Designing a nanobody against small, acid-soluble spore protein I

The target is small, acid-soluble spore protein I from Domibacillus.

Target sequence: MNLRNAIIQNLHGQNENQLSATIQDAVAQGEEKTLPGLGVMFELFWKNSQNDEKQVVLQKMASALQS

Starting nanobody, numbered sequentially rather than by an antibody scheme: QVQLQESGGGLVQAGGSLRLSCAASERLSRRATMGWFRQGPGKEREFAAAISRSSGLTYYADSVKGRFTISRDNDKNTVYLQMNSLKPDDTAVYYCAAAEKFSFTAEQFAEDVKYWGQGTQVTVSS

Modelled complex:
Amino acid sequence: MNLRNAIIQNLHGQNENQLSATIQDAVAQGEEKTLPGLGVMFELFWKNSQNDEKQVVLQKMASALQS
Amino acid sequence: QVQLQESGGGLVQAGGSLRLSCAASERLSRRATMGWFRQGPGKEREFAAAISRSSGLTYYADSVKGRFTISRDNDKNTVYLQMNSLKPDDTAVYYCAAAEKFSFTAEQFAEDVKYWGQGTQVTVSS
């Protein structure tokens, strides 16, 4: 099973509170090996979001990258 | 040094249930992962289930999904494995395992395991 599919399988069925906690743990861990999981989660958000939701995220990311 | 102590193993008939417990002798890091591996007769040790201490993220090997449930009691530094609908193929020594890190996958968890229990025998008769 490839890494993308393993991560999706393990996240399957999580509700919003569980996903929030998972993101917090992965971000706080701060290691290279947690980046693919965060990437898969971002991809799920991106594919399932409307343009206005994406723009809010892009504005925050662009702002963070200007510092 | 953290010690992991398993309990709850035994002999059970096929279709039956068992609940394993694993207590850590000290509090693990906030983002620790605890879980279970098993090794059947003549087989390699394989991942069974894991749970993140902080987030509660759980994941399972395909062979046990739907039949096994992992849970935790963080106040007691303990994880539990509820094993239902047991089959002869579930016969194995079950090892508690812990990593002081968060993991998204069984492979990542396995790479990071720092503490192993001594194992508890589960035997499922046909």

All structures and binding outcomes here are computational predictions, and none has been measured.

1. The first mutant combines S54D and S55Y in the nanobody's CDR2, and the predicted effect is strongly negative. In the starting design, binder residues S52, S54 and S55 all hydrogen-bond to the target's D25, and all of these bonds disappear. D54 finds no lasting partner, while Y55 only grazes target N17, Q18 and A21. An aspartate may be repelled by D25, and a tyrosine may be too large for position 55, but the paired mutations cannot be judged separately.

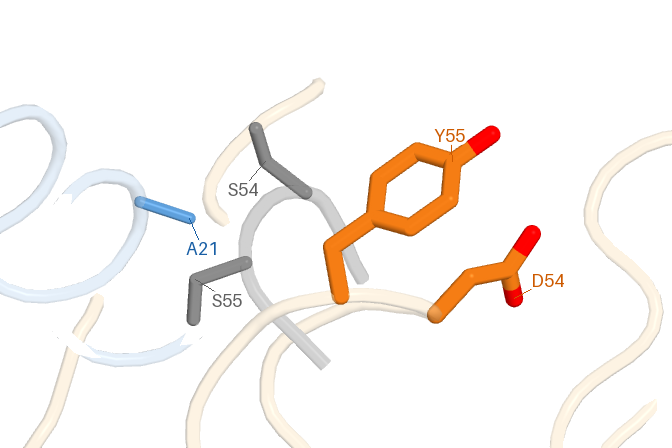
S54D and S55Y near target A21, with the old binder laid onto the new pose, old side chains in gray, new ones in orange and target residues in blue. Dashes in these pictures mark polar contacts in a single prediction; only those that persist from model to model count as bonds in the text.

2. With F102L and F104Y in CDR3, the modelled interface deteriorates sharply. The original F102 lies against target D25 and A26, while F104 nestles among target I7, T22, A26, T34, G37 and M41. The mutant cannot be placed reliably, so its contacts are unknown. Plausibly, leucine fills less of the first site, or tyrosine brings a hydroxyl into the largely nonpolar second one.

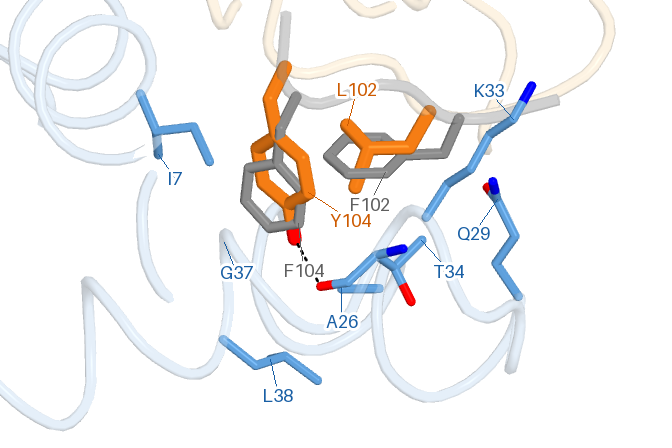
F102L and F104Y with target I7, A26, Q29, K33, T34, G37 and L38.

3. Pairing S52Y in CDR2 with K101M in CDR3 has a large negative predicted effect. The mutations remove the serine that hydrogen-bonds to target D25 and the lysine that forms a salt bridge with target E31. No dependable binding arrangement emerges, leaving it unclear whether added bulk or lost polar contacts matter more.

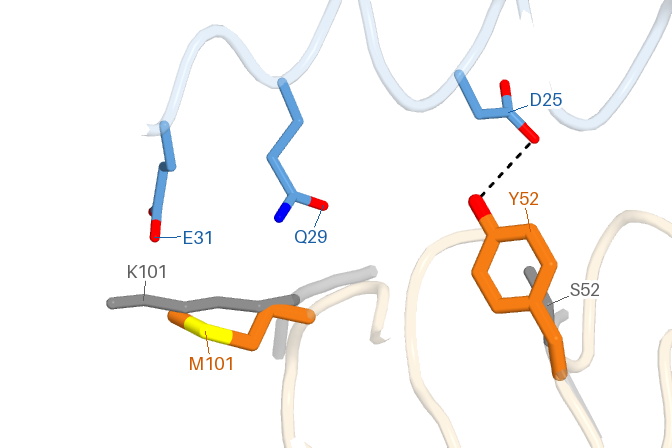
S52Y and K101M with target D25, Q29 and E31.

4. R30E, in CDR1, leaves the modelled interface essentially unchanged. Neither arginine nor glutamate keeps a steady contact with the target here, which probably explains why reversing the charge matters so little. The starting design remains the running best.

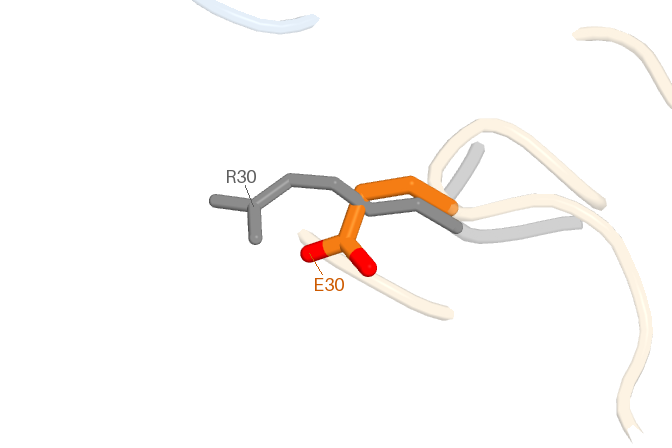
R30E, with no target residue close enough to be drawn.

5. For R31S in CDR1 together with L57D in CDR2, the predicted effect is strongly negative. Unlike its neighbour, binder R31 does reach the target, forming a salt bridge with D25 and resting against A28. Binder L57 sits lightly beside target N10, L11, Q14 and T22. The mutant's placement is uncertain, but losing the salt bridge and putting a charge beside the target's L11 could both be costly.

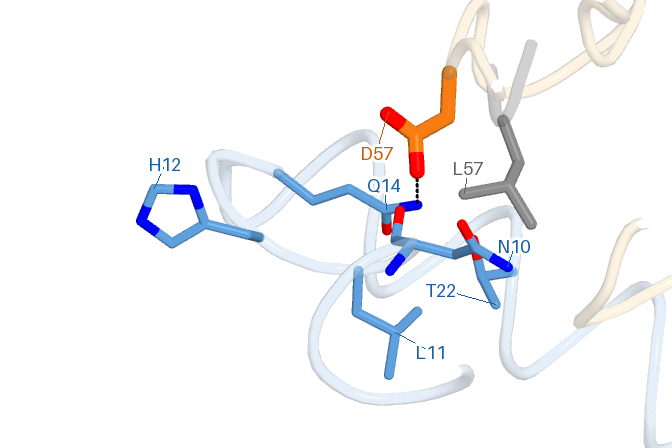
L57D with target N10, L11, H12, Q14 and T22.

6. The next mutant carries T58D in CDR2 and T105I in CDR3, and the modelled interface improves. Position 58 only brushes target N10, before and after. At 105, threonine's slight contact gives way to isoleucine fitting against target A6 and I7, a nonpolar helical surface that suits a hydrocarbon side chain. Nearby, binder S55 and F102 gain contact with target T22 and binder L57 with target L11, although S55 loses a hydrogen bond to D25. The contacts point toward I105, but neither mutation is tested alone. Both enter the running best.

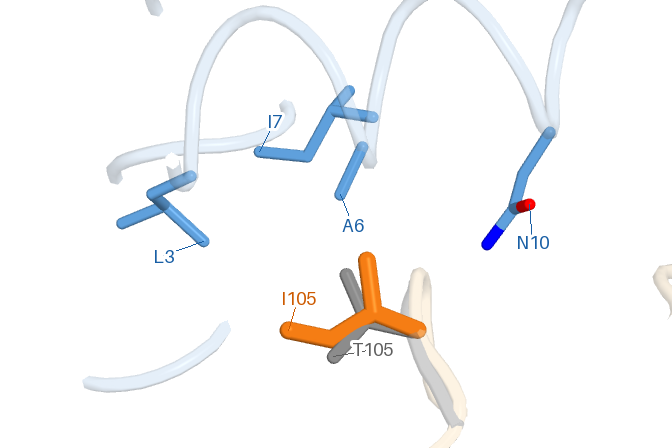
T105I with target L3, A6, I7 and N10.

7. When R31F in CDR1 and F104L in CDR3 are added, the modelled interface deteriorates greatly. F31 loses the arginine's contacts with target D25 and A28. L104 keeps the backbone hydrogen bond to target N10, but of the broad pocket that phenylalanine filled, it retains only G37. This suggests that being hydrophobic is not enough at 104, though the loss at 31 may share the blame.

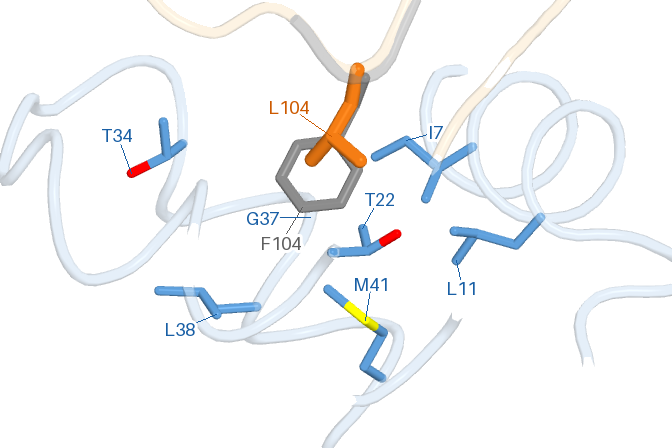
F104L with target I7, L11, T22, T34, G37, L38 and M41.

8. R30E returns alongside L57F in CDR2, and the predicted effect is positive. E30 makes only a glancing contact with target D25. Where leucine touched target L11 and Q14, the broader phenylalanine ring also covers N10 and T22. Binder S55 regains its hydrogen bond to D25 and binder F102 lies more closely against Q29, while S54 loses its bond to D25 and S55 and F104 lose contact with T22. Since R30E alone was neutral earlier, the ring is the likelier cause. The running best now includes both mutations.

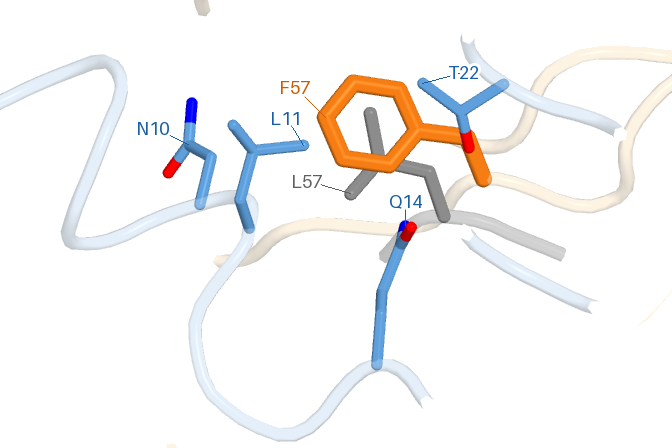
L57F with target N10, L11, Q14 and T22.

9. E100Y in CDR3 has a negative predicted effect. Glutamate and tyrosine alike only skim target Q29, so the contacts do not explain the result. The glutamate might help shape the loop, but that is conjecture.

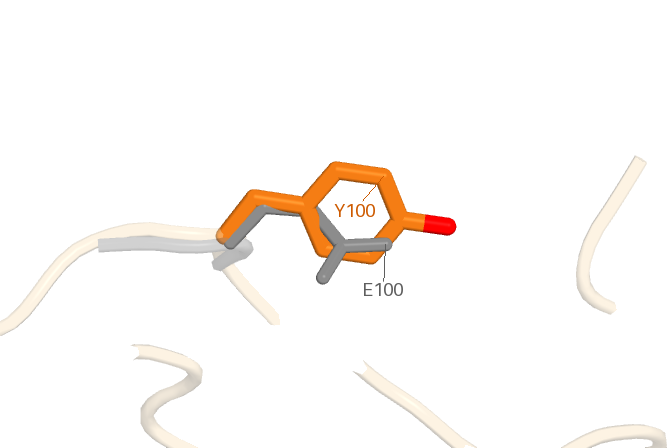
E100Y, with no target residue close enough to be drawn.

10. The modelled interface deteriorates with S55N and F57M, both in CDR2. N55 still hydrogen-bonds to target D25 and now reaches T22, but lacks the backbone hydrogen bond seen with serine. M57 holds on to target N10 and L11 while giving up Q14 and T22, perhaps because a flexible chain covers this patch less well than a flat ring. Binder R31 also loses its salt bridge to D25, and the bond that S54 regains there evidently does not compensate.

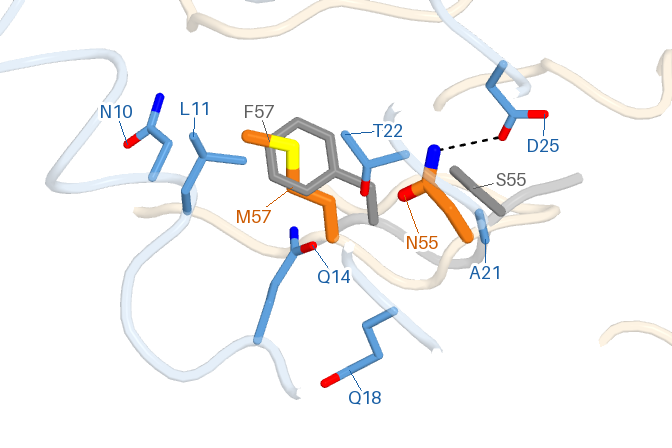
S55N and F57M with target N10, L11, Q14, Q18, A21, T22 and D25.

11. Combining S54P in CDR2 with F104I in CDR3 gives a strongly negative predicted effect. Proline comes closer to target D25 than serine did, though it may also constrain the loop. I104 keeps target I7 and the backbone bond to N10, but loses A26, T34, G37, L38 and M41. As with leucine, a smaller aliphatic side chain appears to leave much of the pocket empty.

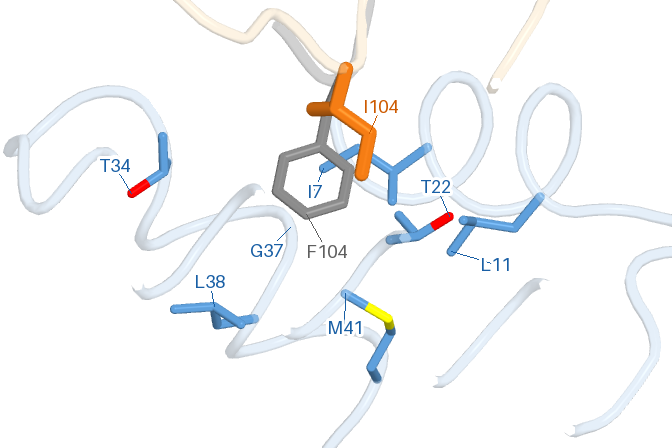
F104I with target I7, L11, T22, T34, G37, L38 and M41.

12. F57L restores the original CDR2 leucine, and the predicted effect is negative. Close contact with target N10, L11, Q14 and T22 fades to a light touch, even as binder S54 recovers its bond to D25. Because E30 stays in place, this mutant isolates position 57 and supports crediting phenylalanine for the gain in mutant 8.

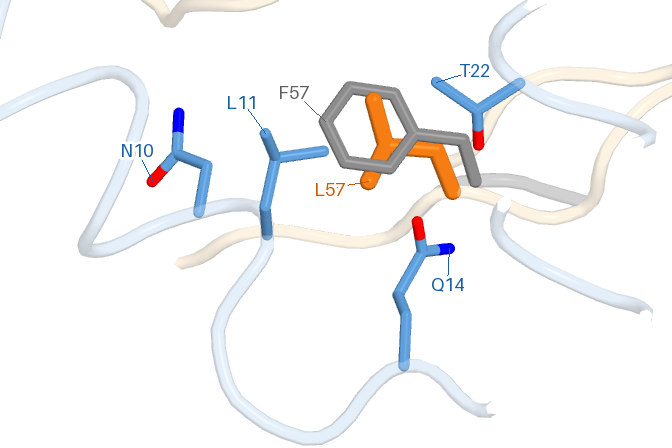
F57L with target N10, L11, Q14 and T22.

13. With F102Y alone in CDR3, the modelled interface deteriorates markedly. Tyrosine keeps target D25, A26 and the backbone hydrogen bond to Q29, but no longer fits snugly against T22 or Q29. Binder F57 also loses T22. The site seems to accommodate the extra hydroxyl poorly. Binder S52 and S54 both gain hydrogen bonds to D25, a reminder that added bonds need not mean a better design.

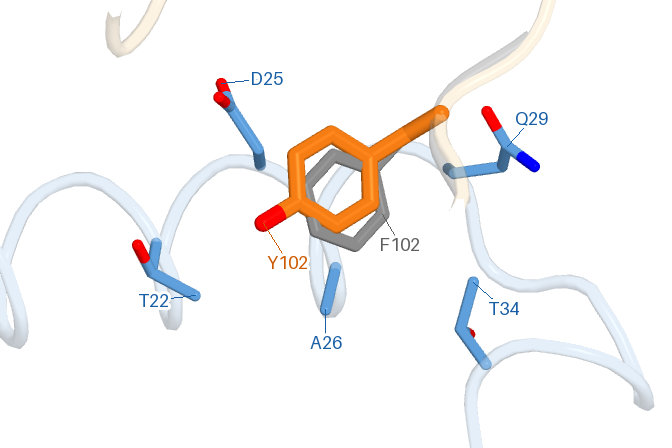
F102Y with target T22, D25, A26, Q29 and T34.

14. For the CDR2 pair S54N and S55T, the predicted effect is large and negative. N54 gains a hydrogen bond to target D25, but T55 loses serine's bonds to that residue and keeps only A21. Threonine has a hydroxyl too, so its extra methyl group may prevent the same close approach. Every mutant that replaces S55 has fared worse, although each carries another mutation.

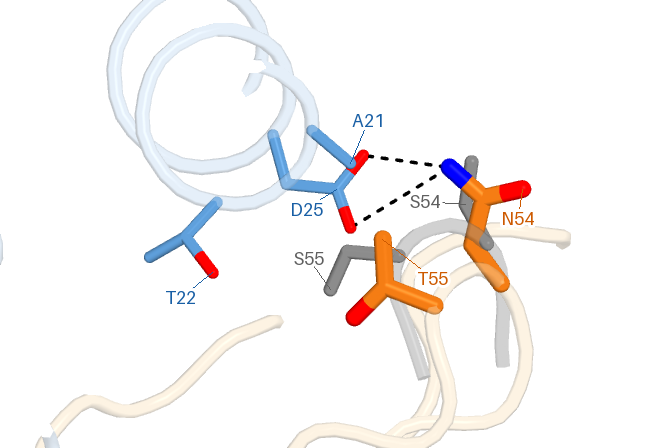
S54N and S55T with target A21, T22 and D25.

15. K101N in CDR3 is predicted to be about neutral. Lysine's salt bridge with target E31 is exchanged for asparagine's hydrogen bonds to E31 and K33. Binder S103 gains a bond to target K33, while binder E111 loses its salt bridge there and binder D112 comes near the like-charged E31. Gains and losses appear to cancel, and the running best keeps K101.

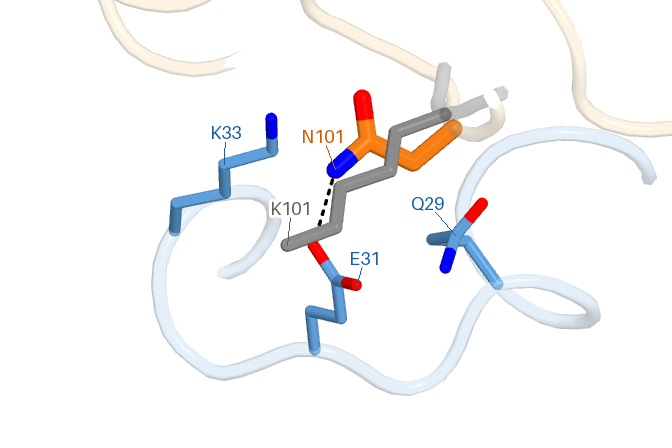
K101N with target Q29, E31 and K33.

16. With S54Y in CDR2, the modelled interface improves. In the running best, serine makes only slight contact with target D25. Tyrosine lies along the target helix over A21, Q24 and D25 and hydrogen-bonds to Q24. Its length and polar tip seem to suit this surface, adding contact while binder S55 keeps its own bonds. The mutation is carried forward.

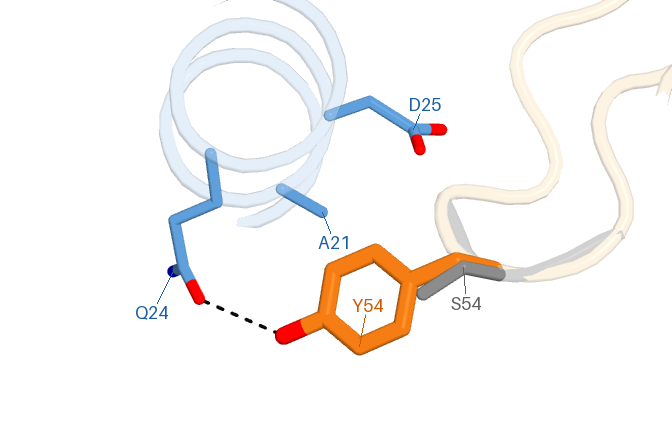
S54Y with target A21, Q24 and D25.

The best design overall is mutant 16, which carries R30E, S54Y, L57F, T58D and T105I. Its interface is modelled with confidence and is predicted to be far better than that of the start.

Final sequence: QVQLQESGGGLVQAGGSLRLSCAASERLSERATMGWFRQGPGKEREFAAAISRYSGFDYYADSVKGRFTISRDNDKNTVYLQMNSLKPDDTAVYYCAAAEKFSFIAEQFAEDVKYWGQGTQVTVSS

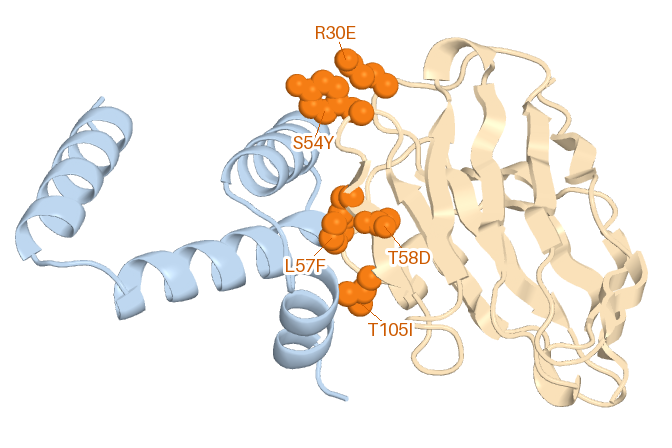
The final complex, with the target in pale blue, the binder in pale orange and the side chains that differ from the start as orange spheres.

For this target, the predictions favor an aromatic core in the binder: F102 against target D25, A26 and Q29, and F104 in the pocket formed by target I7, A26, T34, G37 and M41. They disfavor tyrosine at 102 and, less certainly because other mutations came along, leucine at 102 or tyrosine, leucine or isoleucine at 104. Around this core, they favor larger side chains where the original contact is slight: phenylalanine at 57 over target N10, L11, Q14 and T22, tyrosine at 54 beside target Q24, and probably isoleucine at 105 against target A6 and I7.

The modelled polar contacts center on target D25, which appears to want a small hydrogen-bonding serine at binder position 55 and a positive arginine at 31. Target E31 is served about equally by lysine or asparagine at binder position 101, and target K33 pairs with the binder's acidic E111 and D112, though those positions are untested. The predictions tolerate either charge at binder position 30, but argue against replacing E100 with tyrosine, crowding position 55, or trading close aromatic contact for extra hydrogen bonds.